# Mutating a minibinder against a Paenibacillus protein

The target is the Bacteriophage lambda Replication protein O N-terminal domain-containing protein from Paenibacillus.

Target sequence: MMESDKNLEFPNEVVDFLGKRIPKEMIDVFTVIWNYRKDGINWTELTKTVGDRYKVEKALLVLETIGFVSVESTINKREKKYIPDETRGLQLAKFIRSQKEQPASEEPGYQE

Starting binder sequence: KNKFERFFDRIGRWIREAKRRGIDEKAARRLEREYENAFRAYRAAGSNRSVLSRVLAALISITLRAADLLYDNQ

Structure prediction before any mutation:
Amino acid sequence: MMESDKNLEFPNEVVDFLGKRIPKEMIDVFTVIWNYRKDGINWTELTKTVGDRYKVEKALLVLETIGFVSVESTINKREKKYIPDETRGLQLAKFIRSQKEQPASEEPGYQE
Amino acid sequence: KNKFERFFDRIGRWIREAKRRGIDEKAARRLEREYENAFRAYRAAGSNRSVLSRVLAALISITLRAADLLYDNQ
């Protein structure tokens, strides 16, 4: 039987709904994880980069629970690395980008 | 199985952990009741978008509060 749970997308309205309700400090943690997505980031580097252990712990619980962040273990399972989920992580990253460009409204075609 | 069922499974695990730690049993039991209500609503929802939206609102609220419960004392 094929693995049916692999990287299914959320509907766009679900991503918008969840993204607007995740606290800014947790979005900031996700952004750090996103920036290191190529190789992943371990807990030590993540906490050092964010500068607040408790913010990281809470954000990881929330982001993993929702499914925006995945945890990968090394072959010997001695180190955990955090990466954005292949599909849902990209969806959140796009949502975050759209909020920075048009935080108040989305009016296509307007000029600076 | 699907993304909502996995969401529910992970929340349930965190609520049970909060109860096991005994940090705030009253809050943990309240979260557990809300979790059970959300799960029941989810099972009854079918494809009703209004109901699923309310379930999703409950899930994110429960998730954030569980995180607070488990980590606010550190």
């Amino acid at each position: 039987m094929m693995e049916s749970d692999k990287n299914l997308e959320f509907p766009n309205e679900v991503v918008d709904f969840l993204g607007k309700r995740i606290p800014k400090e947790m979005i900031d943690v996700f952004t750090v994880i996103w920036n290191y997505r190529k190789d992943g980031i371990n807990w030590t580097e993540l906490t050092k980069t964010v500068g607040d252990r408790y913010k990281v712990e809470k954000a990881l619980l929330v982001l993993e629970t929702i499914g925006f962040v995945s945890v990968e273990s090394t072959i010997n399972k001695r180190e955990k690395k955090y990466i954005p989920d292949e599909t849902r992580g990209l969806q959140l990253a796009k949502f975050i980008r759209s909020q920075k460009e048009q935080p108040a409204s989305e009016e296509p075609g307007y000029q600076e | 199985k699907n993304k909502f069922e996995r969401f529910f499974d992970r929340i349930g695990r965190w609520i049970r952990e909060a109860k096991r730690r005994g940090i705030d049993e009253k809050a943990a039991r309240r979260l557990e009741r809300e979790y059970e209500n959300a799960f029941r609503a989810y099972r009854a929802a079918g494809s009703n978008r209004s109901v699923l939206s309310r379930v999703l609102a409950a899930l994110i609220s429960i998730t954030l509060r569980a995180a607070d419960l488990l980590y606010d004392n550190q």

All structures and outcomes here are computed predictions, not measurements.

## Design 1

What is the predicted net effect on binding of mutating the starting binder from K to F at position 3?

Result: A net gain. In the binder's first helix, K3 touches target E9 and F10 and hydrogen-bonds to the E9 backbone. F3 instead rests against target L8 and F10, a nonpolar pair that probably suits an aromatic ring better. Contacts also shift along the binder's third helix. This design becomes the current lead.

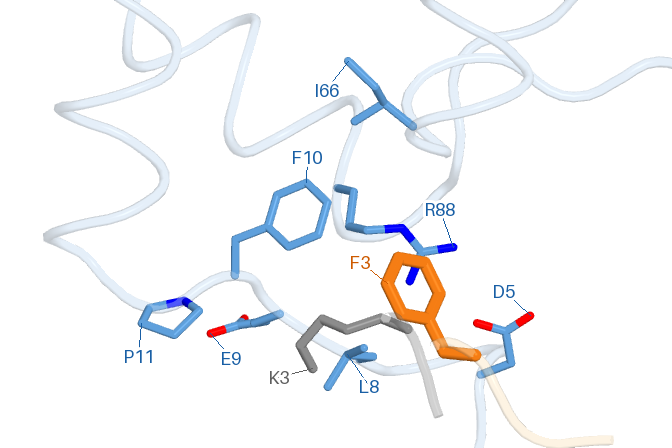
K (gray) to F (orange) at position 3, with target residues including L8, E9 and F10 in blue. Here and below, any dashes link polar atoms that lie close in one sampled model; the text goes by what most predictions agree on, which may be fewer bonds.

## Design 2

Gain, loss or no change from I to K at position 60?

Result: A large predicted loss. Binder I60, in the third helix, lies against target F17, L18 and I66. With K60, the binder cannot be placed reliably, probably because burying a charge in this hydrophobic patch is costly. I60 stays.

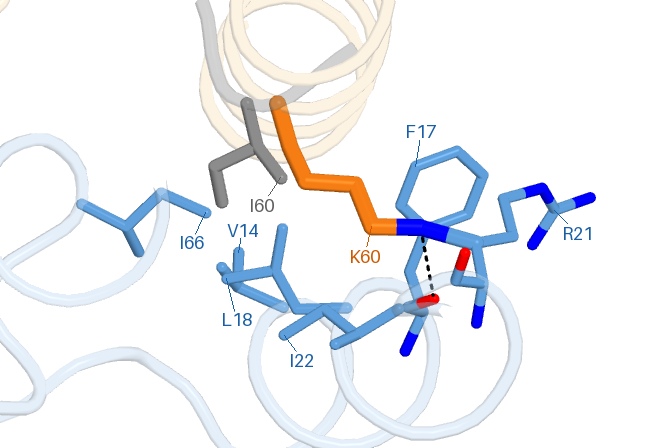
I to K at position 60, with target F17, L18 and I66.

## Design 3

Does I to W at position 11 reduce the binder's hold on the target?

Result: Yes, the predicted hold is greatly reduced. Binder I11, in the first helix, only grazes target T65, and the W11 variant has no dependable binding position. The bulky ring may not fit here, so the current lead stands.

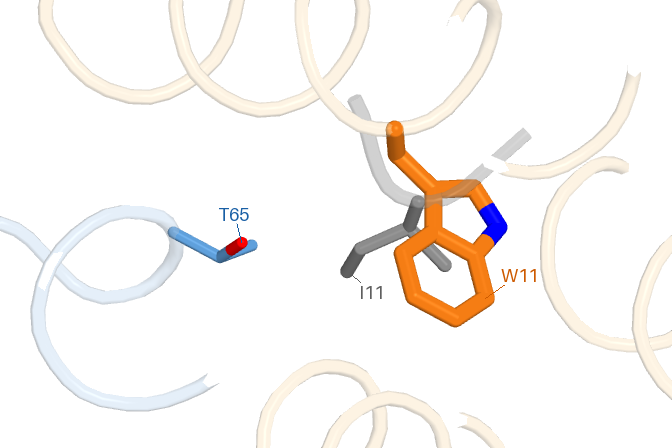
I to W at position 11, with target T65.

## Design 4

Does D to N at position 72 compromise binding relative to the current lead?

Result: Yes, it compromises predicted binding. Binder D72, in the loop after the third helix, forms a salt bridge with target K58, whereas N72 makes no lasting contact. The two side chains are similar in size, which points to the lost charge as the cause. D72 stays.

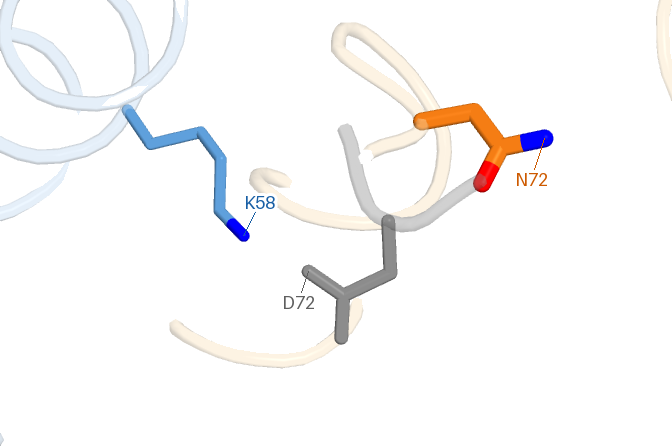
D to N at position 72, with target K58.

## Design 5

Does R to V at position 10 make the binder a weaker or stronger partner?

Result: Much weaker, by prediction. Both side chains touch target T65 from the first helix, and binder L64 even gains contact with target M26, so the contacts do not explain the drop. V may suit the helix poorly, or a positive charge near target E64 may matter. R10 stays.

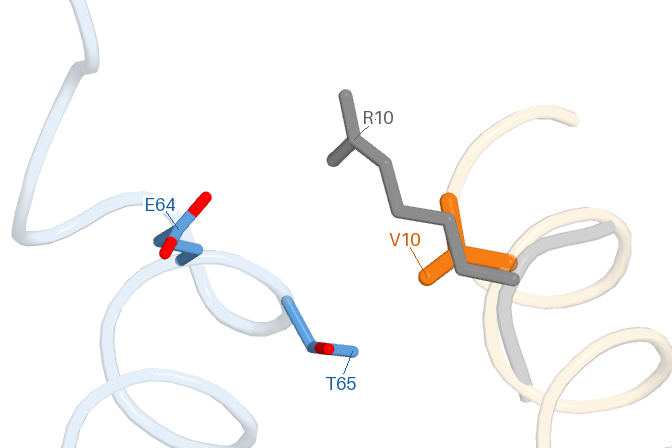
R to V at position 10, with target E64 and T65.

## Design 6

How would N to I at position 2 change the interaction with the target?

Result: It is predicted to weaken it greatly. Binder N2, in the opening loop, only brushes target M1, and I2 has no consistent partner. So small a change in contacts leaves the loss unexplained. The mutation is dropped.

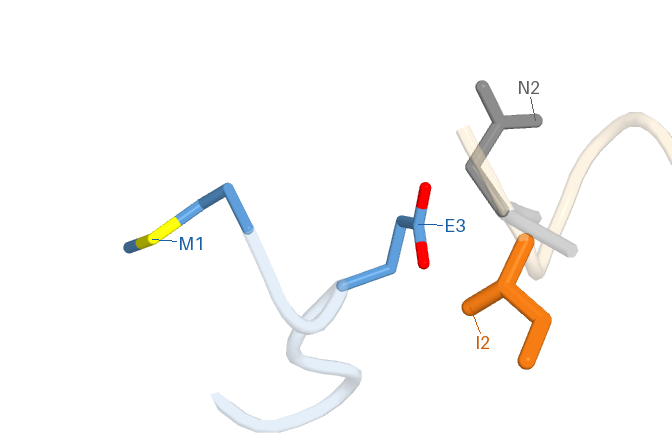
N to I at position 2, with target M1 and E3.

## Design 7

What is the net effect on binding of A to D at position 67?

Result: A large predicted loss. Binder A67, in the third helix, sits against target K58. Although D could in principle pair with that positive charge, no reliable complex emerges. The spot may be too tight for a larger, charged group. A67 stays.

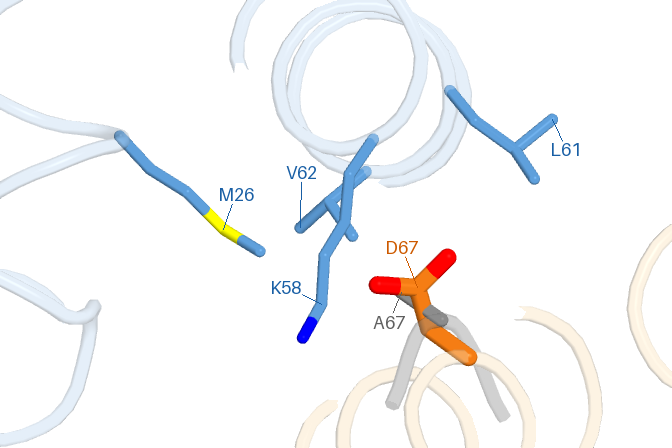
A to D at position 67, with target K58, L61 and V62.

## Design 8

Gain, loss or no change from F to R at position 3?

Result: A predicted loss. Binder R3 still touches target L8 but loses F10 and brings a positive charge close to target R88. Binder R6 also loses its salt bridge to target D5, and binder I60 its contact with target F17. Like the starting K, R seems a poorer match for this nonpolar patch, so F3 stays.

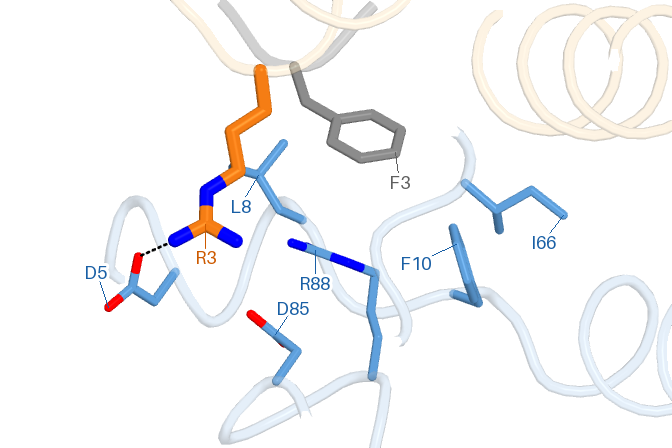
F to R at position 3, with target L8, F10 and R88.

## Design 9

Does T to N at position 63 loosen the binder's hold?

Result: Yes, the modelled hold is reduced. Both side chains meet target V62 and T65 from the third helix, and N63 adds a hydrogen bond to the V62 backbone. Binder F3, R10 and L56 gain contacts, while binder I60 and L64 lose target F17 and R21, respectively. The new bond may not repay the cost of burying a more polar group. T63 stays.

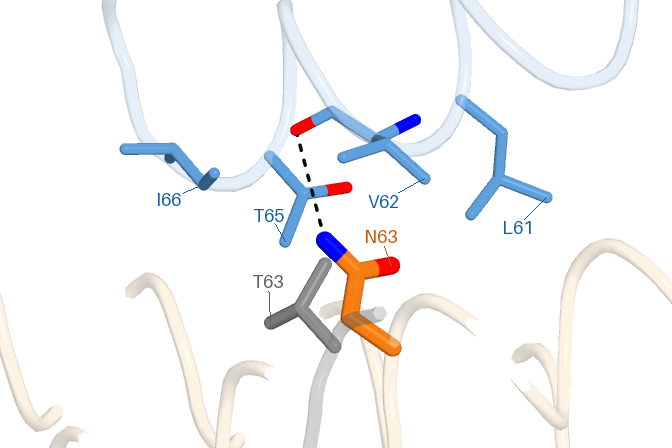
T to N at position 63, with target V62 and T65.

## Design 10

Does F to M at position 7 compromise binding relative to the current lead?

Result: No, it is a large predicted improvement. In the first helix, binder F7 touches target T65 and I66, while M7 keeps only I66. However, binder F3 now reaches target I66, and binder I11 settles against target T65. The slimmer, flexible side chain may let the helix seat better. This design becomes the current lead.

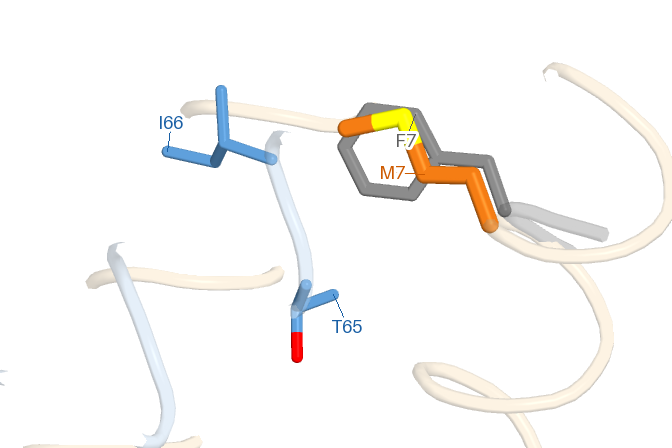
F to M at position 7, with target T65 and I66.

## Design 11

Does S to F at position 53 make the binder a weaker or stronger partner?

Result: Weaker, the prediction suggests. Binder S53, in the third helix, skims target P11, E13 and V14. F53 lies against target V14 and F17, but binder Y71, at the helix's far end, loses target Y54. The added bulk may shift the helix. S53 stays.

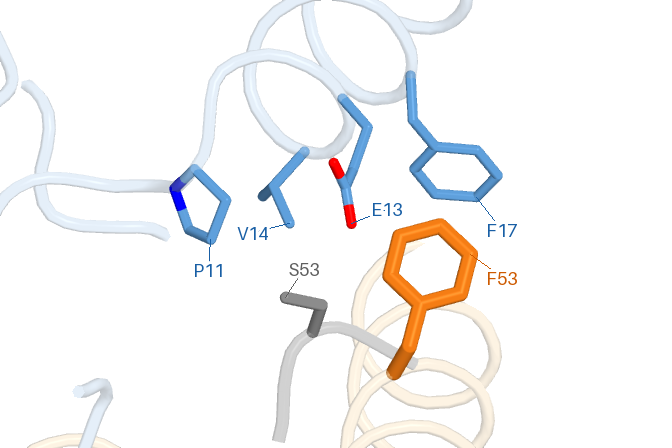
S to F at position 53, with target P11, E13, V14 and F17.

## Design 12

How would W to M at position 14 change the interaction with the target?

Result: It is predicted to strengthen it. Binder M14, in the first helix, keeps the contact that W14 makes with target L61 but lacks its hydrogen bond to target T65. Binder T63 gains target I66, and binder Y71 loses target Y54. An easier fit may outweigh the lost bond. This design becomes the current lead.

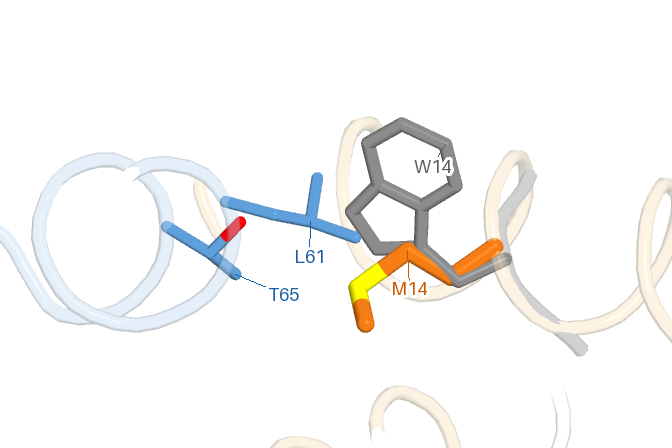
W to M at position 14, with target L61 and T65.

## Design 13

What is the net effect on binding of K to Q at position 1?

Result: Essentially no net effect is predicted. Neither side chain at the binder's tip makes lasting contact with the target, which probably explains the tolerance. The current lead keeps K1.

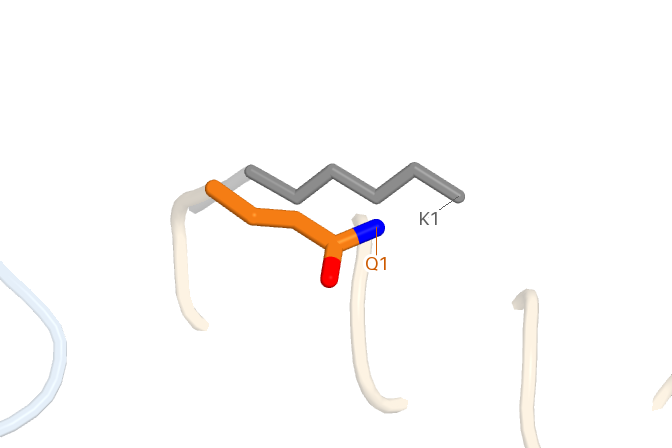
K to Q at position 1, with no target residue near enough to show.

## Design 14

Gain, loss or no change from D to E at position 72?

Result: No appreciable predicted change. Binder E72 loses the salt bridge to target K58 and finds no steady replacement. Since neutral N fares worse while acidic E does not, negative charge here may matter more than a fixed pairing. D72 stays.

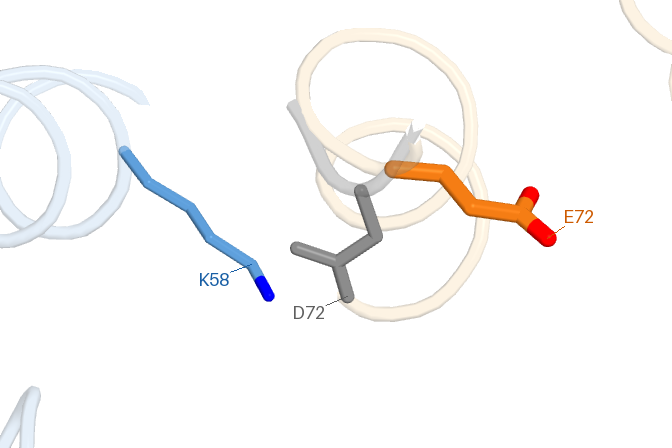
D to E at position 72, with target K58.

## Design 15

Does A to M at position 57 reduce how well the binder holds on?

Result: No, the predicted hold becomes firmer. Binder A57, in the third helix, touches only target F17, while M57 also reaches target V14. Binder S53 gains contact with target E13 too. The longer side chain probably covers this hydrophobic surface more fully. This design becomes the current lead.

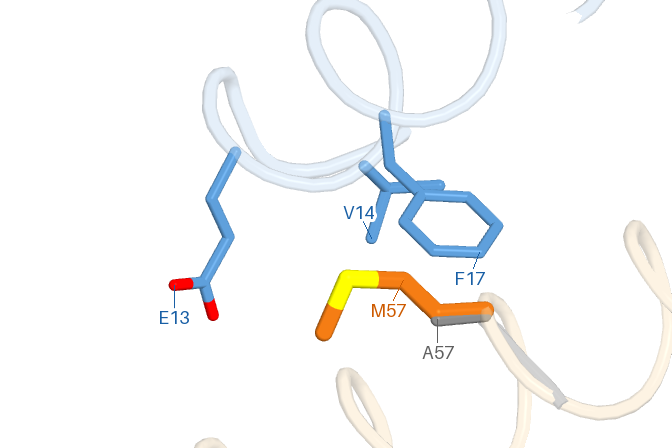
A to M at position 57, with target E13, V14 and F17.

## Design 16

Does S to N at position 53 compromise binding relative to the current lead?

Result: No, predicted binding roughly matches it. Binder S53 touches and hydrogen-bonds to target E13. N53 meets target P11 instead, while binder M57 picks up target E13, so the changes may balance. S53 stays.

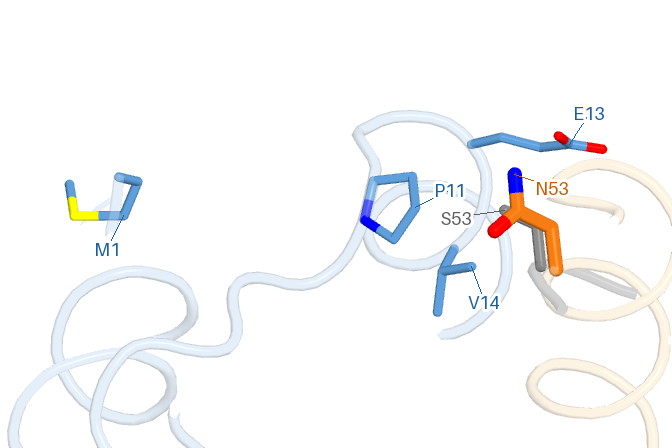
S to N at position 53, with target P11, E13 and V14.

## What the predictions favor

The best overall is design 15, predicted to bind far better than the start. It carries K to F at position 3, F to M at position 7, W to M at position 14 and A to M at position 57.

Final binder sequence: KNFFERMFDRIGRMIREAKRRGIDEKAARRLEREYENAFRAYRAAGSNRSVLSRVLMALISITLRAADLLYDNQ

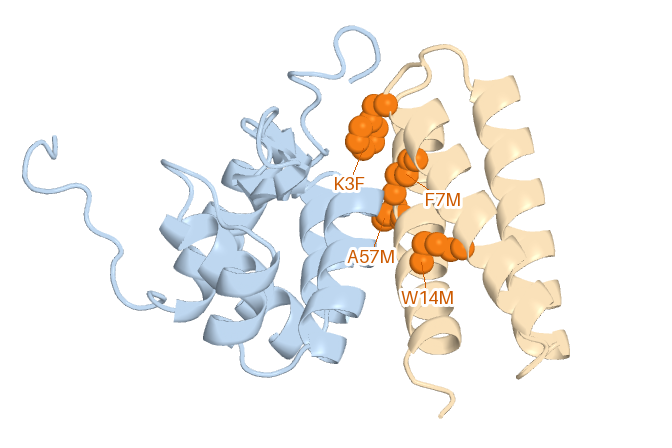
The final complex, with the target pale blue, the binder pale orange and the mutated side chains as orange spheres.

On the binder's first helix, the predictions favor an aromatic F3 against target L8, F10 and I66, and flexible, nonpolar M7 and M14 against target I66 and L61. Binder R6 and R10 add salt bridges to target D5 and E64.

On the third helix, they favor hydrophobic M57 and I60 over target V14, F17, L18 and I66, a small polar residue at position 53, and compact T63 and A67. Binder L64, D68 and Y71 also line the interface but are untested. An acidic side chain is preferred at binder position 72, near target K58.

The predictions disfavor positive charge at binder positions 3 and 60, negative charge at 67, large rings at 11 and 53, I at 2, V at 10, and N at 63 or 72. Overall, well-fitting nonpolar side chains appear to count for more than extra hydrogen bonds.